The target is a YybH family protein from Alphaproteobacteria.

Target sequence: MKKHETVLAASEAFYSALNSVFNKDPNPMSDVWLHSDDVTAMRPNGGREVGWKALWTAWKNVADVFEGGSVEMTERVIVTSGEFAYEIGLEKGTFYPGGKQVEVAHRATNIFRQVDGCWKIIHHHTDKSDGAIAVFESLES

Starting binder sequence: DEMFDLAAQLNKAVYAGESAERQQEIAQRLLEVAQREGARDIARLARLIQKAIRQGNPDRTLDNIAEILVLWI

The predicted pose of the binder on its target:
Amino acid sequence: MKKHETVLAASEAFYSALNSVFNKDPNPMSDVWLHSDDVTAMRPNGGREVGWKALWTAWKNVADVFEGGSVEMTERVIVTSGEFAYEIGLEKGTFYPGGKQVEVAHRATNIFRQVDGCWKIIHHHTDKSDGAIAVFESLES
Amino acid sequence: DEMFDLAAQLNKAVYAGESAERQQEIAQRLLEVAQREGARDIARLARLIQKAIRQGNPDRTLDNIAEILVLWI
């Protein structure tokens, strides 16, 4: 049975792979991304990666530096049109970059493409959301 | 990425107890790269790091480094 037959399944696999990165195993990312020169990512740092090789290097570097973490994609909206889909939502989590605990809420946009019946991520874009962090902290008190 | 590597290098230097002068060298390089790249949030955090180093406050230095590192996710 082919994993990632739905966009939601592909998204869940991507976030599982992302959690593995924060716990020093970047290898599952290789299964969820299309291995193309045209895949991209953009980060709150203001930079971008173009192509699978650059993305792979970036995920390995994050894995080297993060000392744990957990992320959850929430408030999903998924829109599918033919062989393309986009997903938006809020990435919420707790991370240990360099060992210090940080709470994160990032707005995220993901784009997926269907190839041979399998959905692969082709774009991941994140942006800071300070307002969502404040709501998250309020719910915990 | 050079900013990510410098932030990680600075994080290690703080935990290792390297001198304030060494920590400031790394922080200054990070500021220079951030300014060249137009990364205004990172430049602001780098200046806060420089202040925390001058004040002898490694916890605040580490907090600001972590805020930089998280910008790669």
């Amino acid at each position: 049975m082919k994993k990632h037959e739905t966009v939601l399944a592909a998204s869940e696999a991507f976030y599982s792979a992302l959690n593995s990165v924060f716990n020093k195993d970047p290898n599952p990312m290789s299964d969820v991304w299309l291995h193309s020169d045209d895949v991209t990512a953009m980060r709150p740092n203001g930079g971008r990666e173009v192509g699978w090789k650059a993305l792979w290097t970036a995920w390995k570097n994050v894995a080297d530096v993060f000392e744990g973490g957990s992320v959850e994609m929430t408030e999903r909206v998924i829109v599918t049109s033919g062989e393309f889909a986009y997903e938006i939502g809020l990435e919420k989590g707790t991370f240990y970059p360099g060992g210090k605990q940080v709470e994160v809420a990032h707005r995220a946009t993901n784009i997926f493409r269907q190839v041979d019946g399998c959905w692969k991520i082709i774009h991941h874009h994140t942006d800071k959301s300070d307002g969502a962090i404040a709501v998250f902290e309020s719910l915990e008190s | 990425d050079e900013m990510f590597d410098l932030a990680a290098q600075l994080n290690k230097a703080v935990y290792a107890g390297e001198s304030a002068e060494r920590q400031q060298e790394i922080a200054q390089r990070l500021l220079e790269v951030a300014q060249r790249e137009g990364a205004r949030d990172i430049a602001r955090l780098a200046r806060l790091i420089q202040k925390a180093i001058r004040q002898g406050n490694p916890d605040r230095t580490l907090d600001n480094i972590a805020e930089i590192l998280v910008l790669w996710i």

All structures and binding outcomes described here were computed rather than measured.

## Variant 1: D59A and L71A

In the starting design, which served as the template, binder D59 formed a salt bridge with target K100. Binder L71 lay against target P44, N45 and K128, and its backbone hydrogen-bonded to N45.

Versus the template, the D59A/L71A variant was predicted to be much the weaker binder. It could not be placed reliably on the target. Losing the charge pair, the leucine's packing or both may have been responsible.

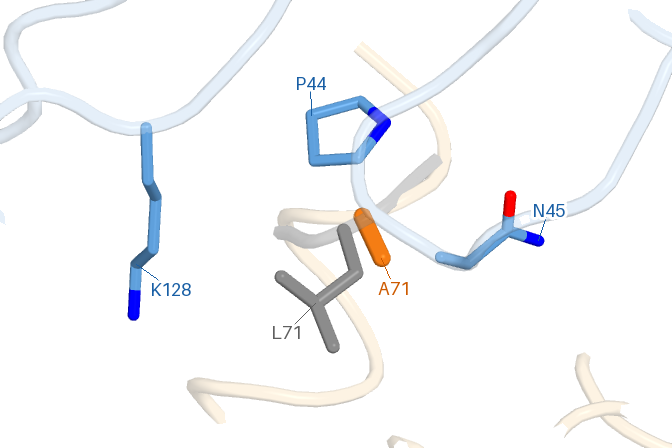
Binder L71A beside target P44, N45 and K128, with the old side chain gray, the new one orange and target residues blue. Here and below, any dashes link polar atoms that lie close in one sampled model; the discussion ignores those that don't recur across predictions.

## Variant 2: E67K

Binder E67, in helix 4, only grazed target V102. E67K had an essentially neutral influence on predicted binding, and the template stayed. The lysine brushed target V102 and F136, so the position was probably too peripheral for a charge reversal to matter.

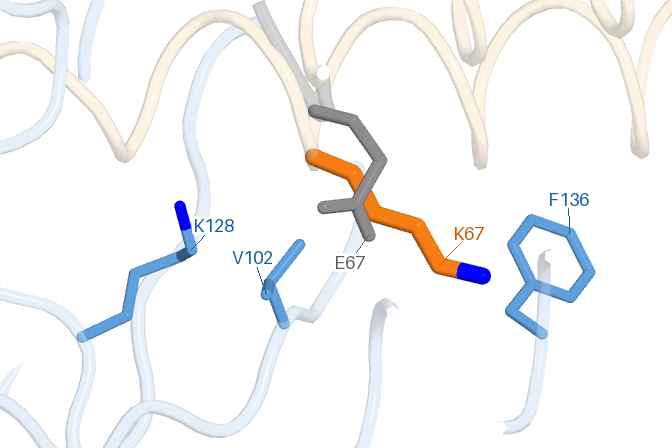
Binder E67K with target V102, K128 and F136.

## Variant 3: D63Q

Binder D63, in helix 4, formed a salt bridge with target K100. As I read the prediction, D63Q was a non-event for binding, and it was not kept. The glutamine hydrogen-bonded to the backbone of target Q101, which may have offset the lost charge pair.

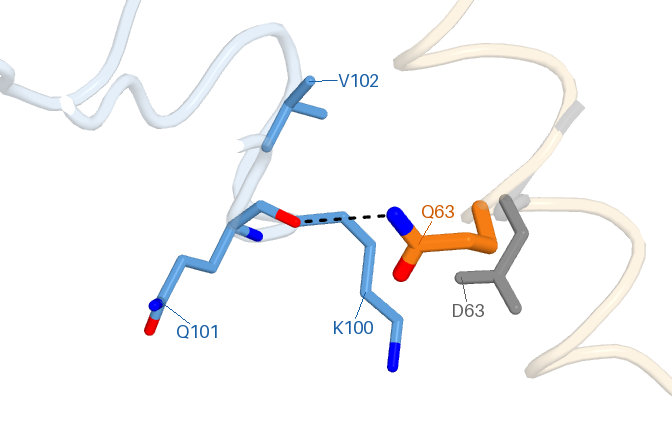
Binder D63Q with target K100, Q101 and V102.

## Variant 4: L71G

L71G removed the binder side chain that rested on target P44, N45 and K128. The predicted outcome for engagement of the target was a large loss, and the substitution was dropped. No dependable bound arrangement emerged. Glycine offers no side chain for packing and tends to loosen helices, so it may also have unsettled the backbone pairing with target N45.

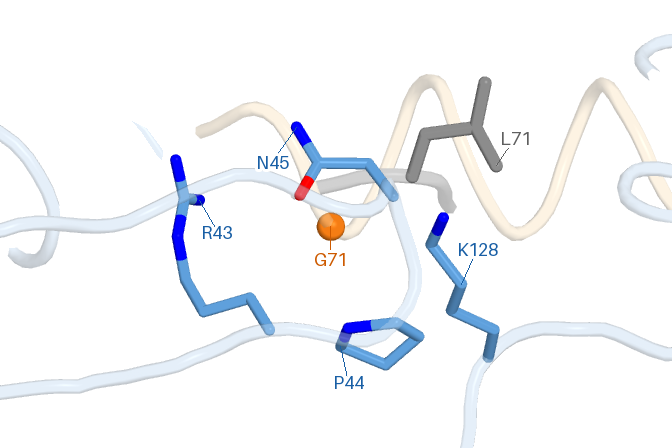
Binder L71G with target R43, P44, N45 and K128.

## Variant 5: D59W and I73T

Binder D59 paired with target K100. I73, the binder's C-terminal residue, nestled among target F22, F66 and F95, with its backbone hydrogen-bonded to target T126.

The D59W/I73T variant was expected to bind far more weakly than the template, which stayed. Its position on the target was uncertain. Tryptophan removed a charge and threonine brought a hydroxyl to a position facing aromatic rings, and either could have hurt.

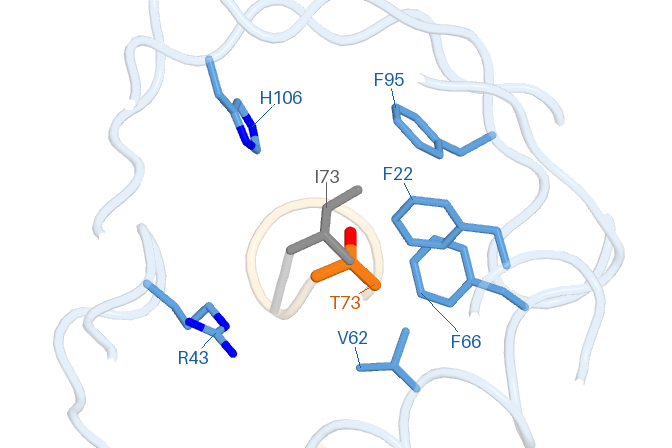
Binder I73T, laid onto the earlier design's pose, with target F22, R43, V62, F66, F95 and H106.

## Variant 6: D1Q

D1, at the binder's N-terminus, made only glancing contact with target N61. D1Q neither favored nor disfavored modelled binding appreciably, and it was not carried forward. The glutamine's contact with N61 was just as marginal, which probably explains the indifference.

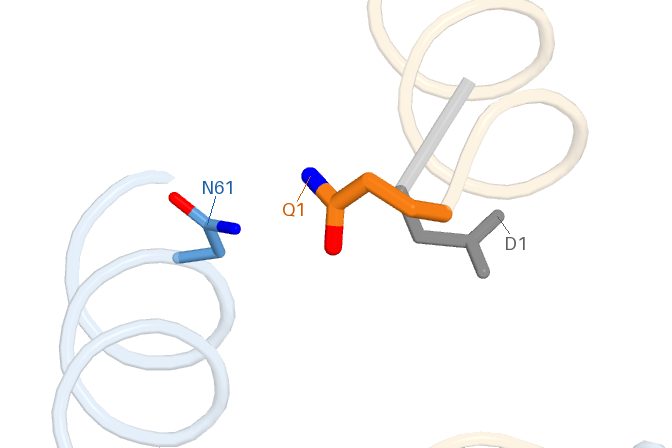
Binder D1Q near target N61.

## Variant 7: L69F

Binder L69, in helix 4, sat against target V65 and P97. The way I see it, L69F was a predicted gain for binding, and this variant became the template.

The phenylalanine kept those partners and reached target G98. Elsewhere, binder Y15 gained a hydrogen bond to the G98 backbone, and target V62 now touched binder I73 instead of binder F4. The broader, flat ring probably covered this nonpolar patch more fully and may have adjusted how the binder sat.

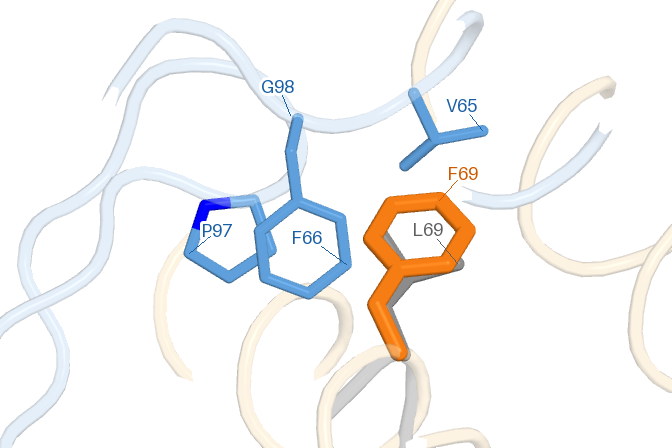
Binder L69F with target V65, F66, P97 and G98.

## Variant 8: Y15P

Binder Y15, in helix 1, hydrogen-bonded to the backbone of target G98. The computed outcome of Y15P was a loss of binding, so the tyrosine stayed.

Proline made no lasting target contact, and binder N11 and F69 also lost hold of G98. New contacts, binder A66 with target K100 and binder V70 with target P97, did not compensate. Proline lacks the tyrosine's hydroxyl and may also have distorted the helix.

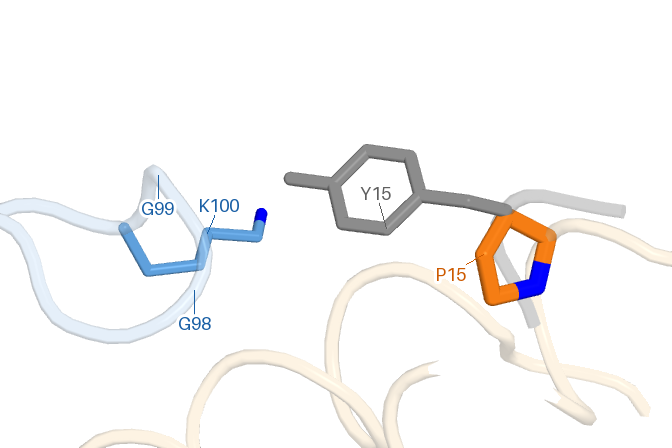
Binder Y15P with target G98, G99 and K100.

## Variant 9: D5R and W72Y

Binder D5, in helix 1, had no consistent target contact, while binder W72, ending helix 4, leaned on target N45. Against the template, the D5R/W72Y variant was predicted to be the stronger binder, and both substitutions were carried forward.

R5 likewise found no steady partner. Y72 kept the N45 contact and made a backbone hydrogen bond to target R43, as W72 had in the starting design. Binder A66 gained contact with target P97, while binder L71 lost some of its hydrogen bonding to N45. The smaller ring may have fitted better, or the charge change may have acted at a distance, but the contacts did not settle which.

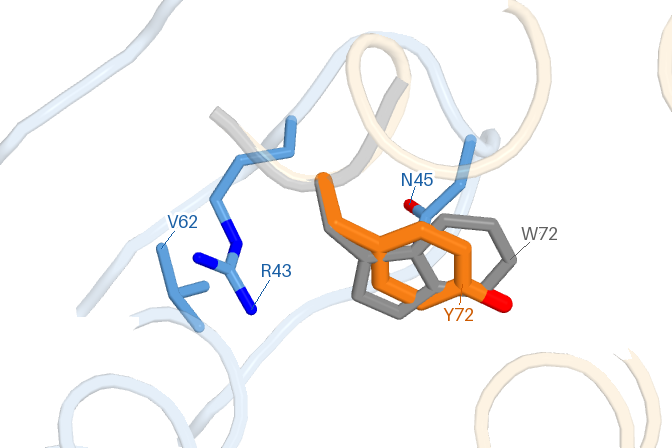
Binder W72Y with target R43, N45 and V62.

## Variant 10: I73F

Binder I73 occupied a pocket formed by target F22, V62, F66 and F95. In the model, I73F disfavored binding, and it was discarded.

The phenylalanine kept the backbone hydrogen bond to target T126, lost V62 and reached target V104 and H106, while binder V70 picked up target F66. A wider reach need not mean a better fit: the rigid ring probably matched the pocket less well than isoleucine.

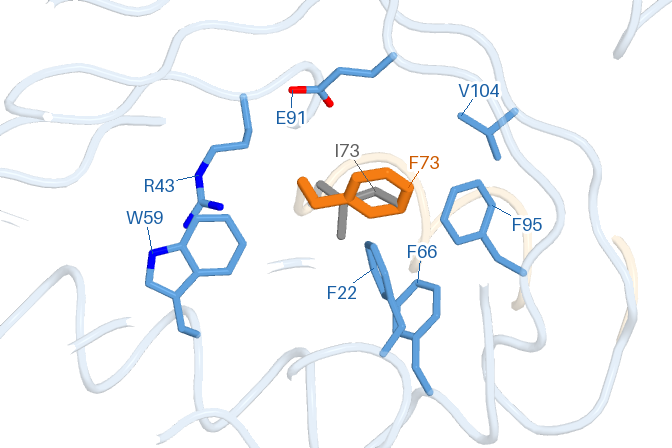
Binder I73F with target F22, R43, W59, F66, E91, F95 and V104.

## Variant 11: Y15T and L62Y

Binder Y15 hydrogen-bonded to target G98, and binder L62, in helix 4, lay against target K100. To my eye, Y15T with L62Y was a large predicted loss for binding, and the template stood.

T15 made no stable target contact. Y62 still touched K100, but binder D59 lost its salt bridge to that lysine. Threonine was probably too short to reach G98, and the bulkier Y62 may have disturbed the charge pair. Their shares could not be separated.

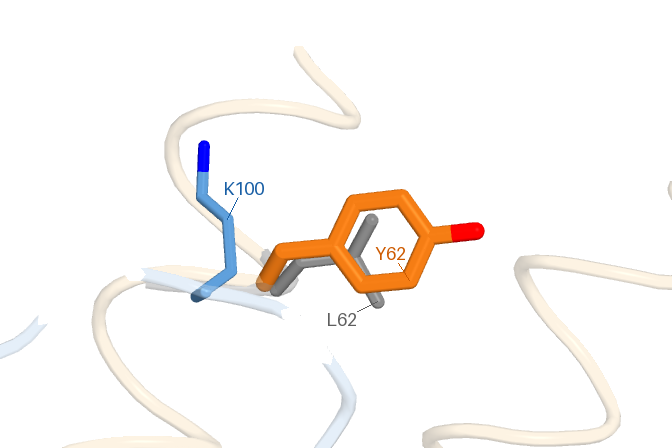
Binder L62Y beside target K100.

## Variant 12: I73T

I73T, now on its own, replaced the binder residue lodged among target F22, V62, F66 and F95. The predicted result for target engagement was a loss, so isoleucine remained.

Threonine retained F22 and F66 but gave up V62, F95 and the backbone hydrogen bond to target T126. Binder F69 also lost a contact it had acquired with target F66. Taken with I73F, this suggested that the pocket preferred a nonpolar side chain of intermediate size.

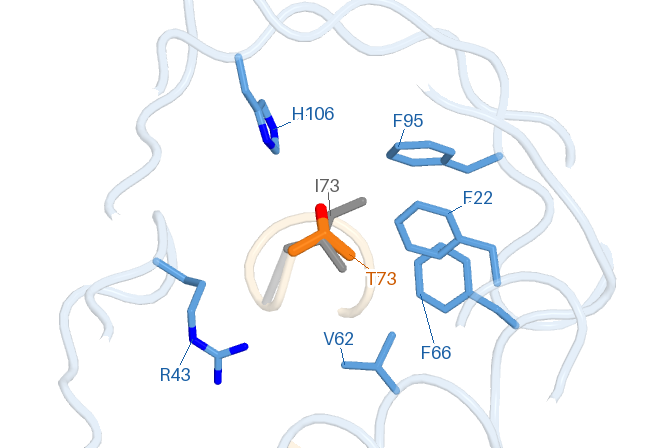
Binder I73T with target F22, R43, V62, F66, F95 and H106.

## Variant 13: L71V

Binder L71 still rested on target P44, N45 and K128, pairing backbone to backbone with N45. The L71V variant was computed to be a far weaker binder than the template and was set aside.

As with glycine, no reliable complex was found. Valine is nonpolar but shorter than leucine, and its branching next to the backbone suits helices less well. The position apparently needed leucine's reach and shape.

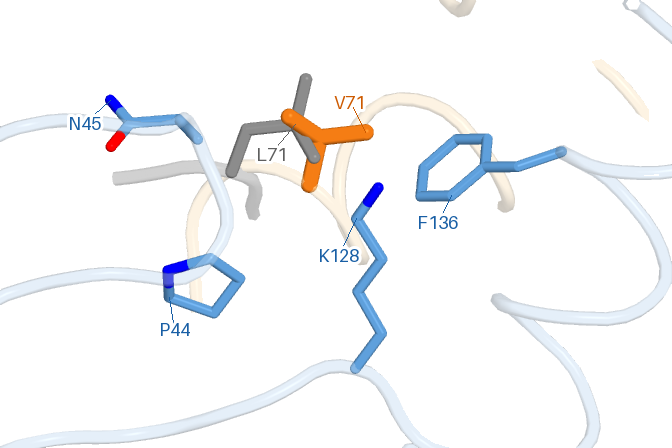
Binder L71V with target P44, N45, K128 and F136.

## Variant 14: F69L and Y72W

Binder F69 covered target V65, F66, P97 and G98, while binder Y72 engaged target R43 and N45. F69L and Y72W restored the starting residues, leaving only D5R. Together they strongly disfavored predicted binding, and neither was kept.

L69 reached only V65 and P97, whereas W72 made the same contacts as the tyrosine. Binder A66 lost target P97, and binder N11 gained packing against target G98. Reduced coverage at position 69 was a plausible contributor, and D5R alone evidently could not sustain the earlier gains.

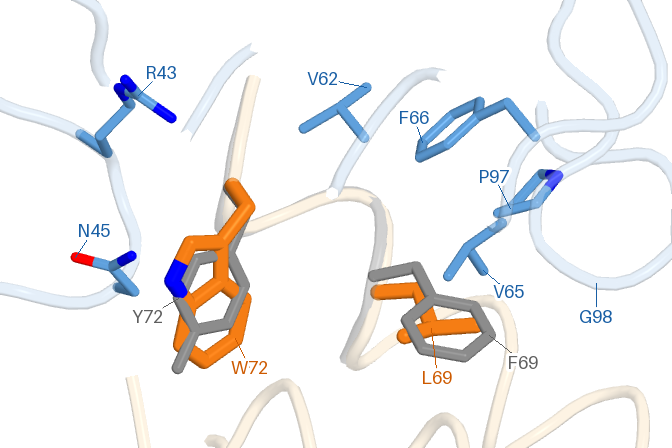
Binder F69L and Y72W with target R43, N45, V62, V65, F66, P97 and G98.

## Variant 15: D59L and Y72R

Binder D59 paired with target K100, and binder Y72 lay against target N45 with its backbone bonded to target R43. I read D59L with Y72R as a large loss for predicted binding, which left the template unchanged.

The model gave no trustworthy placement. Leucine could not form the salt bridge, and arginine may have been repelled by R43, but neither effect was isolated.

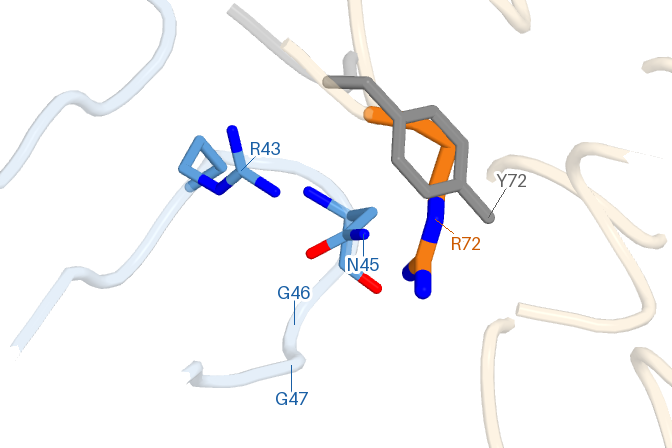
Binder Y72R, laid onto the earlier design's pose, with target R43, N45, G46 and G47.

## Variant 16: L62D

Binder L62 pressed against target K100. The expected outcome of L62D for engaging the target was a loss, and leucine was retained.

The aspartate still touched K100 but formed no salt bridge, and binder A66 also met that lysine. Leucine probably suited the lysine's hydrocarbon stem better, and another acid between binder D59 and D63 may have added repulsion within the helix.

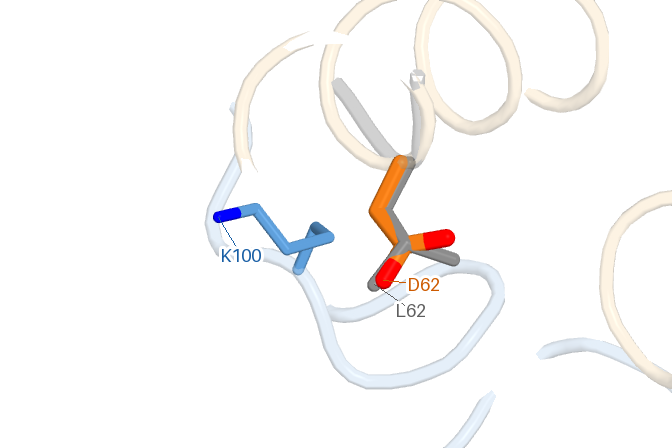
Binder L62D beside target K100.

## The best design

Variant 9, carrying D5R, L69F and W72Y, was the best overall. It was predicted to bind far better than the starting design, with a confidently modelled interface.

Final binder sequence: DEMFRLAAQLNKAVYAGESAERQQEIAQRLLEVAQREGARDIARLARLIQKAIRQGNPDRTLDNIAEIFVLYI

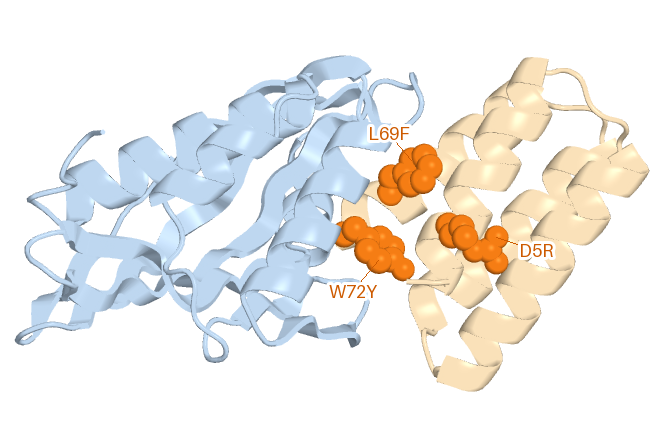
The final complex, with the target pale blue, the binder pale orange and the side chains that differ from the start as orange spheres.

## What this target wants from a binder

The predictions favored an interface carried by binder helix 4 and the C-terminus, with closely fitted nonpolar side chains. Position 71 did best with leucine against target P44, N45 and K128. Position 73 did best with isoleucine among target F22, V62, F66 and F95, and position 69 with phenylalanine across target V65, F66, P97 and G98. Tyrosine at 72 was favored together with arginine at 5, though neither was tested singly against a template.

Around this core, the predictions favored binder Y15 reaching the backbone of target G98, and binder L62 beside target K100. An acid at binder position 59 also appeared useful for holding K100, although it was only ever changed alongside another residue. Binder positions 1, 63 and 67 tolerated the substitutions tried.

The predictions argued against shortening L71, putting an aromatic or small polar residue at 73, and placing proline at 15 or aspartate at 62. Even substitutions that stayed nonpolar, such as L71V and I73F, weakened predicted binding, suggesting that this target is sensitive to shape as well as chemistry.